A binder for this peptidyl-prolyl cis-trans isomerase faced a chemically mixed surface, with proline, histidine and hydrophobic side chains lying among charges of both signs. It had to cover the nonpolar patches while accommodating the charged groups beside them. All structures and binding effects described here were computed and would need confirming by experiment.

Target sequence: MTRWMAVLALAASVSVGQAQAQQAPQADPQNTLVLETTKGRILIALRTDLAPKHAERLKMLAREGYYNNVPFHRVIPGFMAQTGDGTRGDGTGGSKYPNLKAEFSKERFTRGVVGMARSMNPDSANSQFYIVYADAPHLNNDYTVVGRVIGGMDVADKLKPGEPVRDPDRITKMTVQSDGR

Starting minibinder: MSELVKLALEIYEKVQYYIEEVTGRDMEYEIEEEGNVLRMKVFDDEIELEMIIRKKKNGKFVILKLKSSEGEAEVLYEILRTVVEKYVYLRNEQ

Modelled complex:
Amino acid sequence: MTRWMAVLALAASVSVGQAQAQQAPQADPQNTLVLETTKGRILIALRTDLAPKHAERLKMLAREGYYNNVPFHRVIPGFMAQTGDGTRGDGTGGSKYPNLKAEFSKERFTRGVVGMARSMNPDSANSQFYIVYADAPHLNNDYTVVGRVIGGMDVADKLKPGEPVRDPDRITKMTVQSDGR
Amino acid sequence: MSELVKLALEIYEKVQYYIEEVTGRDMEYEIEEEGNVLRMKVFDDEIELEMIIRKKKNGKFVILKLKSSEGEAEVLYEILRTVVEKYVYLRNEQ
Repeated sequence: MTRWMAVLALAASVSVGQAQAQQAPQADPQNTLVLETTKGRILIALRTDLAPKHAERLKMLAREGYYNNVPFHRVIPGFMAQTGDGTRGDGTGGSKYPNLKAEFSKERFTRGVVGMARSMNPDSANSQFYIVYADAPHLNNDYTVVGRVIGGMDVADKLKPGEPVRDPDRITKMTVQSDGR
Repeated sequence: MSELVKLALEIYEKVQYYIEEVTGRDMEYEIEEEGNVLRMKVFDDEIELEMIIRKKKNGKFVILKLKSSEGEAEVLYEILRTVVEKYVYLRNEQ
């Protein structure tokens, strides 16, 4: 009797080997950024439906290694954490590629939303982006929403604050999820 | 009403709208204009935000100062900065 249940338990052990797919519902791995940071891993699902050119810019720069060892140079508790200046590391730099035209949408800036940093010119976003900590309605309709954190928001909460941040946390590596499996 | 005062009042309305939405604060304002320079304070019992702008001879506006008091001021400062920079930019692009 118990040995027939052991045969059914063999089928159950096959089921156990597949449980991993249920713990992390995948968005689209071709449009998911993996940020390895000094505080842990953050996953960002890109909103290609809202900001296709900005999403492609971030993927292109990630594939080039542009974001490797880039600081979180501006981190304001209750507002957002900013990064993505791979040339100067202080908010004044950008990539060698042209600035992007705004891709404004009605998506609200709420906790976990990822927006593109820019100067006063709406068409000046380049490589810098920020993760919103709490509702930021003053950004609505005036900044491009490029994505949303789908994993590691608790990691983002641990980023060292400051403006500027002294001895900042960093993106150690950024990849497109489908590239690194 | 001067163009400086009109600009400052537009800025105040948006700043107060966002501050209330984010923090629930109901903040007052004071405006002082001297020649081509305007100072605006936005404040309550705990926090004071300050803006100073100048209208140049060519009609364009320049932000001379943005300041906040201590405490929760970083979030409120960013609201002030965002609104002031946007409205000055829009006026200068006319």

The binder met the target through its first and second helices. Each design carried one mutation of the template, meaning the best binder up to that point.

## Tyr18→Asn

Computationally, the binder carrying Tyr18→Asn bound far less favorably than the template. Tyr18, in the first helix, had rested against target Pro137 and His138, whereas the variant could not be placed reliably. A small amide probably could not replace the broad face that tyrosine offered those rings.

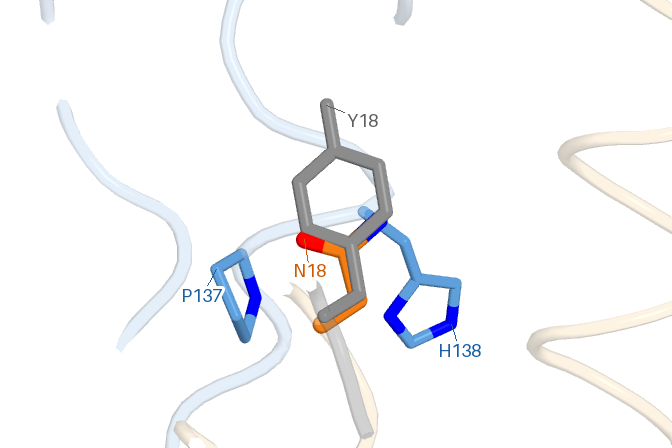
Tyr18→Asn beside target Pro137 and His138, with the old side chain gray, the new one orange and target residues blue. The close-ups each come from a single predicted structure, whose polar contacts are dashed; a bond that most other predictions lack is treated as absent in the text.

## Ile79→Phe

Ile79→Phe was predicted to reduce affinity sharply. Ile79, in the second helix, had lain against target His138, and phenylalanine left the complex without a dependable model. Both are hydrophobic, so shape was the likelier problem.

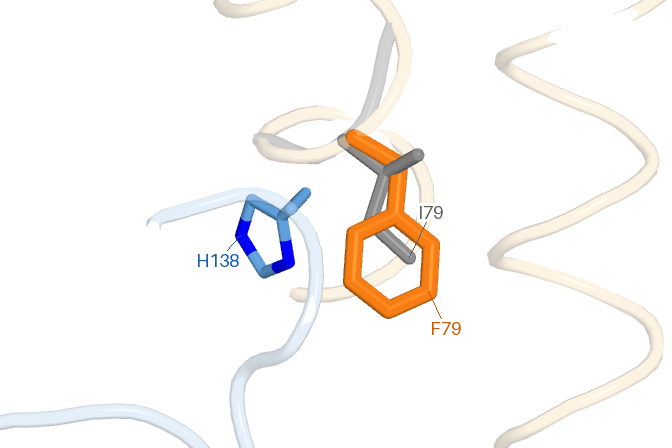
Ile79→Phe, overlaid on the template's pose, near target His138.

## Thr82→Ser

In the modelled complex, Thr82→Ser was an affinity-reducing change. Thr82, in the second helix, had packed against target His138, which serine only grazed. Serine keeps the hydroxyl but lacks the methyl group, suggesting that the nonpolar part made the useful contact.

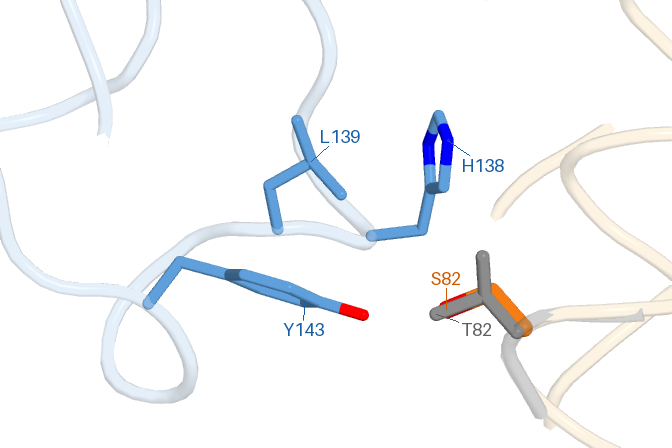
Thr82→Ser with target His138, Leu139 and Tyr143.

## Tyr89→Arg

Tyr89→Arg amounted to an upgrade in predicted binding and entered the template. Late in the second helix, tyrosine had covered target Met120, Asn121 and Pro122. Arginine kept the Pro122 contact, hydrogen-bonded to the Met120 backbone and formed a salt bridge with target Asp142.

These polar contacts apparently outweighed the nearby like charge of target Arg118 and the loss of two salt bridges, from binder Glu21 to target Arg108 and from binder Lys86 to Asp142.

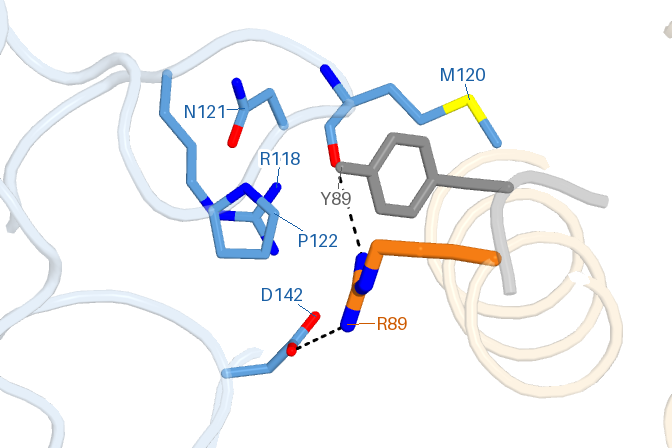
Tyr89→Arg with target Arg118, Met120, Asn121, Pro122 and Asp142.

## Glu78→Gln

With Glu78→Gln swapped in, the binder was predicted to be weaker. Glu78, in the second helix, had formed a salt bridge with target Arg74 and packed against target Ile76 and Phe79, though close to the like charge of target Glu163. Glutamine kept the packing and hydrogen-bonded to both Arg74 and Glu163, while binder Glu74 came up against Ile76 and near Glu163. The salt bridge seemed worth more than these neutral hydrogen bonds.

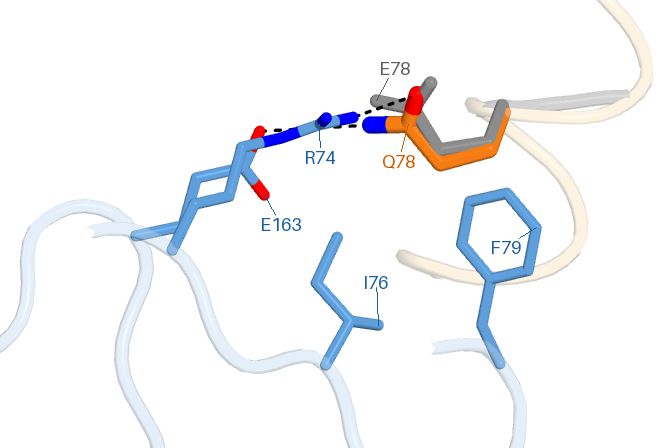
Glu78→Gln with target Arg74, Ile76, Phe79 and Glu163.

## Lys86→His

The Lys86→His binder compared very unfavorably with the template in computed binding. Lys86, in the second helix, had still lain against target Asp142 even without its salt bridge. Histidine, which gave no reliable placement, is shorter and mostly neutral, and probably suited that acidic neighbor less well.

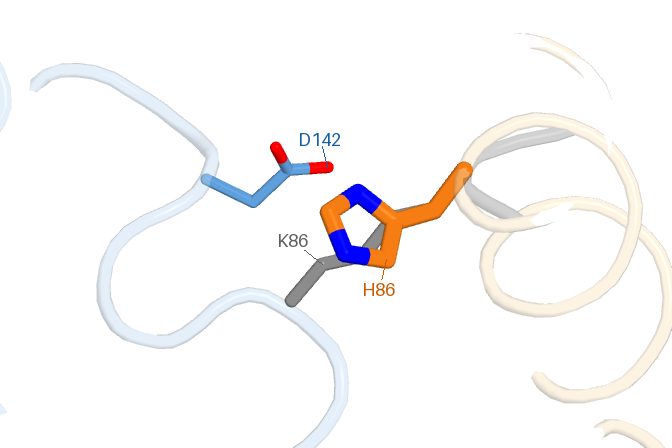
Lys86→His, overlaid on the template's pose, near target Asp142.

## Tyr18→His

Tyr18→His was predicted to lower affinity greatly. Like tyrosine, histidine contacted target Pro137 and His138, but binder Glu78 lost its packing on target Ile76, and binder Glu74 approached the like-charged target Glu163. A smaller, more polar ring may have seated the binder less well.

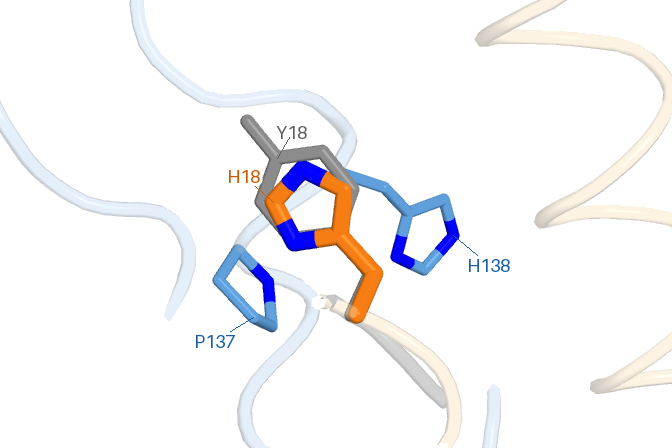
Tyr18→His with target Pro137 and His138.

## Glu72→Lys

Glu72→Lys was an affinity-enhancing change in the model and was carried forward. Neither residue at this binder loop position touched the target consistently, so the contacts did not explain the gain. Reversing the charge may have had a longer-range electrostatic effect.

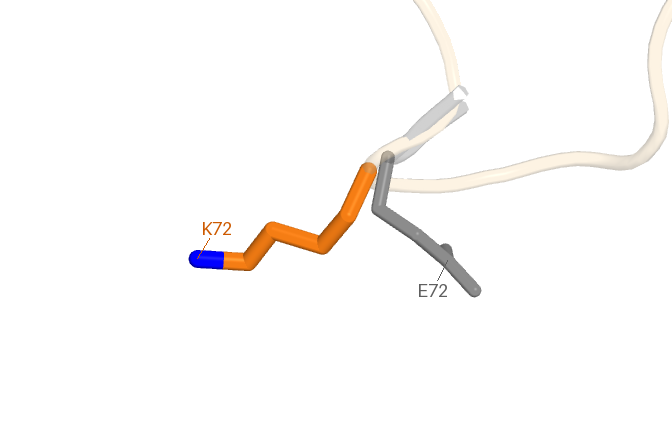
Glu72→Lys, with no target residue close enough to draw.

## Met27→Phe

Met27→Phe counted as a downgrade to predicted binding. This binder loop position had no lasting contact with the target before or after. Binder Val75 gained packing against target Phe79, which left the decline unexplained.

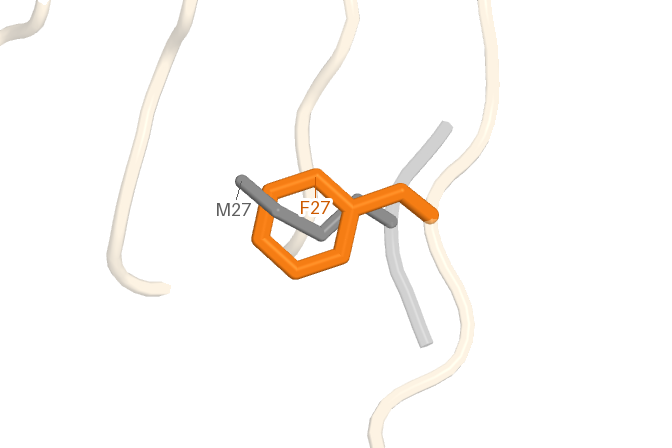
Met27→Phe, with no target residue within drawing range.

## Tyr18→Lys

Swapping in Tyr18→Lys left a much weaker predicted binder. Where tyrosine had covered target Pro137 and His138, lysine yielded no trustworthy arrangement. A flexible, charged chain was presumably a poor substitute for a flat aromatic surface.

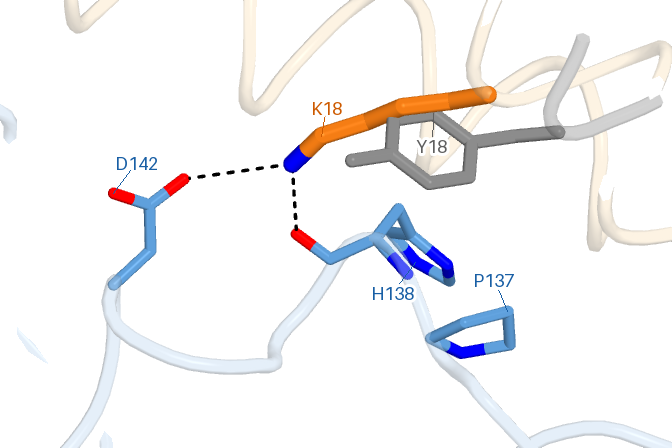
Tyr18→Lys with target Pro137, His138 and Asp142.

## Thr82→Val

Computationally, the binder carrying Thr82→Val bound more favorably than the template, and so replaced it. Threonine had packed against target His138 alone, while valine also engaged target Leu139 and Tyr143. Valine has nearly the same shape, with a methyl in place of the hydroxyl. Together with the serine result, this suggested that the position rewarded nonpolar surface.

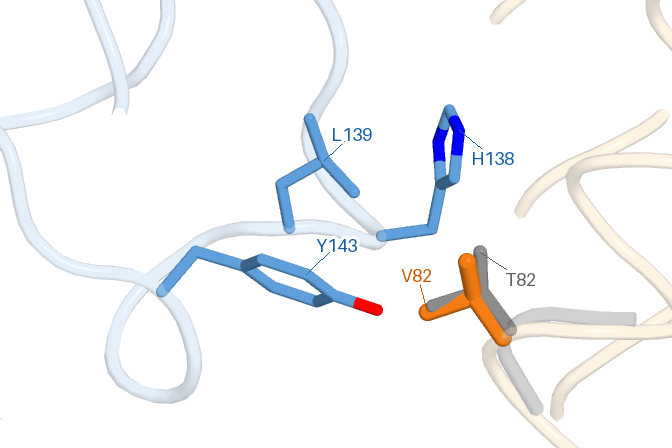
Thr82→Val with target His138, Leu139 and Tyr143.

## Tyr18→Leu

Tyr18→Leu was expected to cut affinity severely. Leucine retained tyrosine's contacts with target Pro137 and His138, but binder Val82 lost its hold on target Leu139. Hydrophobicity alone seemed insufficient, and the four substitutions together pointed to a need for tyrosine's size and shape.

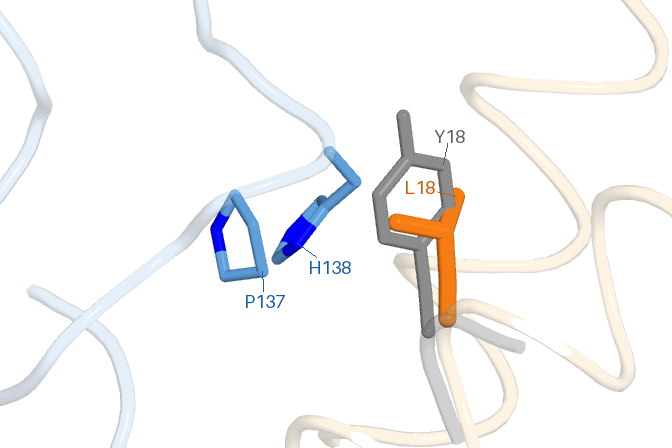
Tyr18→Leu with target Pro137 and His138.

## Ile79→Leu

For the modelled complex, Ile79→Leu was a strongly affinity-reducing change. Leucine still met target His138, but the binder shifted and its Val82 came away from target Tyr143. Leucine and isoleucine differ only in branching, so, as with phenylalanine, the position appeared to depend on a close steric fit.

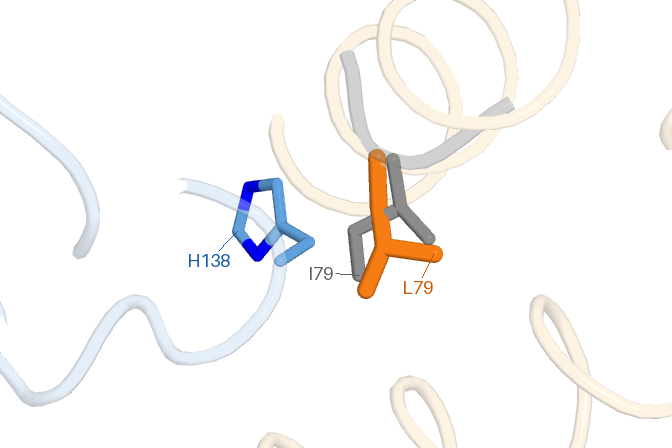
Ile79→Leu with target His138.

## Lys86→Asn

Lys86→Asn was a major downgrade to computed binding. Lysine had reached target Asp142, but with asparagine the binder's position was uncertain. Like histidine, asparagine lacks lysine's length and dependable positive charge, and either could have mattered.

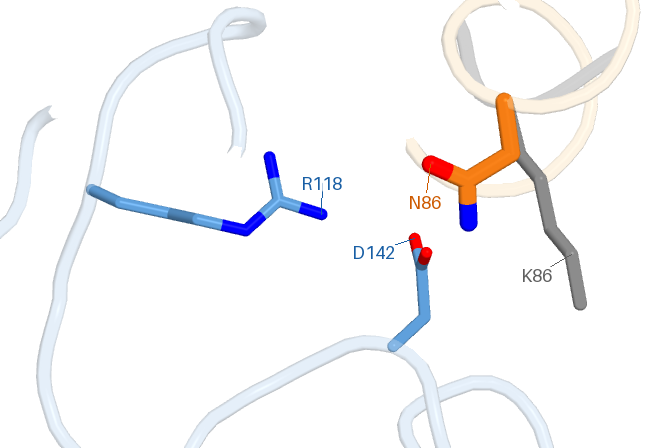
Lys86→Asn, overlaid on the template's pose, with target Arg118 and Asp142.

## Arg89→Tyr

With Arg89→Tyr swapped in, the binder ended up weaker in the prediction. Arginine had contacted target Pro122 and paired with target Asp142. Tyrosine again covered target Met120, Asn121 and Pro122, while binder Lys86 regained its salt bridge to Asp142 and binder Val75 met target Phe79. These gains apparently did not replace arginine's own ion pair, so its advantage held with Lys72 and Val82 present.

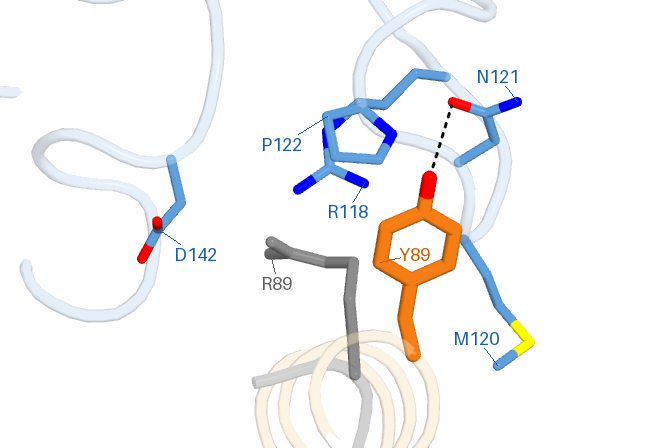
Arg89→Tyr with target Arg118, Met120, Asn121, Pro122 and Asp142.

## Glu74→Gln

In computed terms, the Glu74→Gln binder bound comparably to the template, which was retained. Binder Glu74, in the second helix, had only brushed target Ile76 and Glu163. Glutamine brushed Ile76 alone, and binder Val82 lost its packing on target Tyr143. The charge at this peripheral position seemed to matter little.

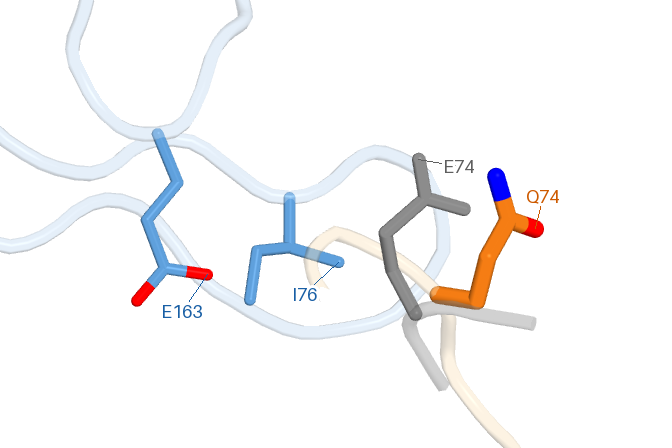
Glu74→Gln with target Ile76 and Glu163.

## Glu78→Pro

Glu78→Pro was predicted to reduce affinity drastically, and no convincing complex emerged. Proline cannot reproduce glutamate's salt bridge to target Arg74. It also lacks the backbone NH that a helix uses for hydrogen bonding, so it may have distorted the second helix.

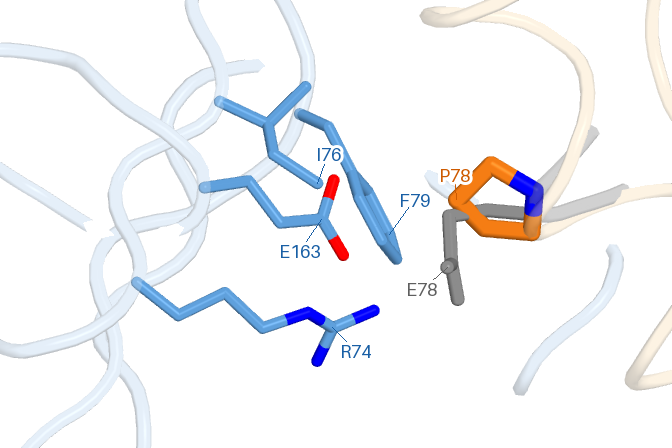
Glu78→Pro, overlaid on the template's pose, with target Arg74, Ile76, Phe79 and Glu163.

## Glu78→Asp

Glu78→Asp was a strongly affinity-reducing change in the model, and the variant could not be positioned with confidence. Aspartate keeps the charge but is one methylene shorter, perhaps too short to reach target Arg74 while packing against target Ile76 and Phe79. With the glutamine result, this implied that both charge and length counted.

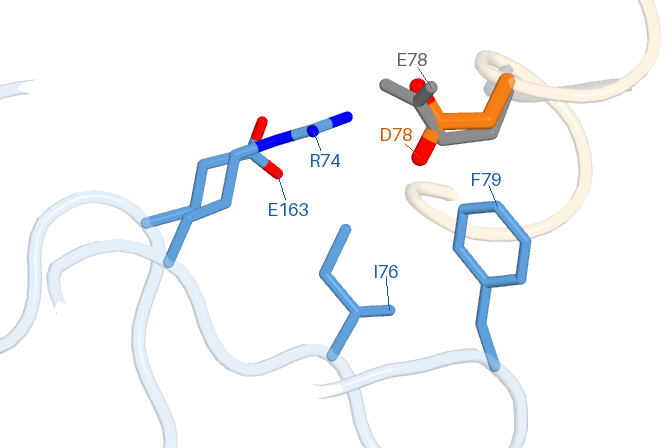
Glu78→Asp, overlaid on the template's pose, with target Arg74, Ile76, Phe79 and Glu163.

## The final design

The best design carried Glu72→Lys, Thr82→Val and Tyr89→Arg. It had a confidently modelled interface and was predicted to bind far better than the starting binder.

Final sequence: MSELVKLALEIYEKVQYYIEEVTGRDMEYEIEEEGNVLRMKVFDDEIELEMIIRKKKNGKFVILKLKSSEGKAEVLYEILRVVVEKYVRLRNEQ

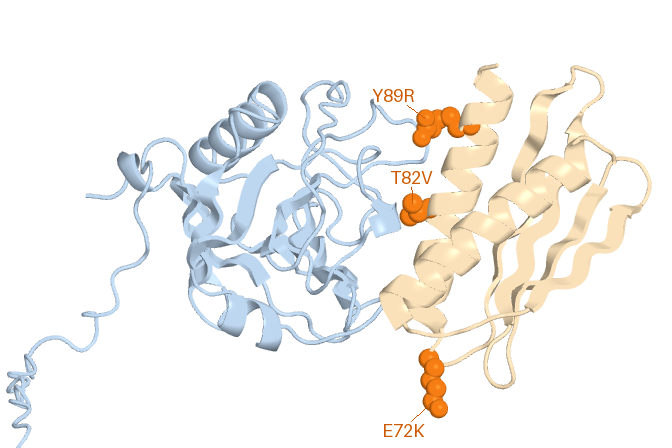
The final complex, with the target pale blue, the binder pale orange and side chains that differ from the start as orange spheres.

## What the target wanted

The predictions favored closely fitted nonpolar side chains around target Pro137, His138, Leu139 and Tyr143: a large aromatic tyrosine at binder position 18, isoleucine at 79 and valine at 82. They also favored long, complementary charges on either side, with binder Glu78 facing target Arg74, and binder Lys86 and Arg89 facing target Asp142. Binder Lys72 helped without a steady contact, while position 74 tolerated a neutral amide.

The changes to avoid, by these predictions, were smaller or nonaromatic residues at binder position 18, a different hydrophobic shape at 79, serine at 82 and phenylalanine at 27. Shortening or neutralizing the side chains at 78 and 86 was also disfavored, as was proline at 78. Even close chemical relatives, such as leucine for isoleucine or aspartate for glutamate, carried large predicted penalties.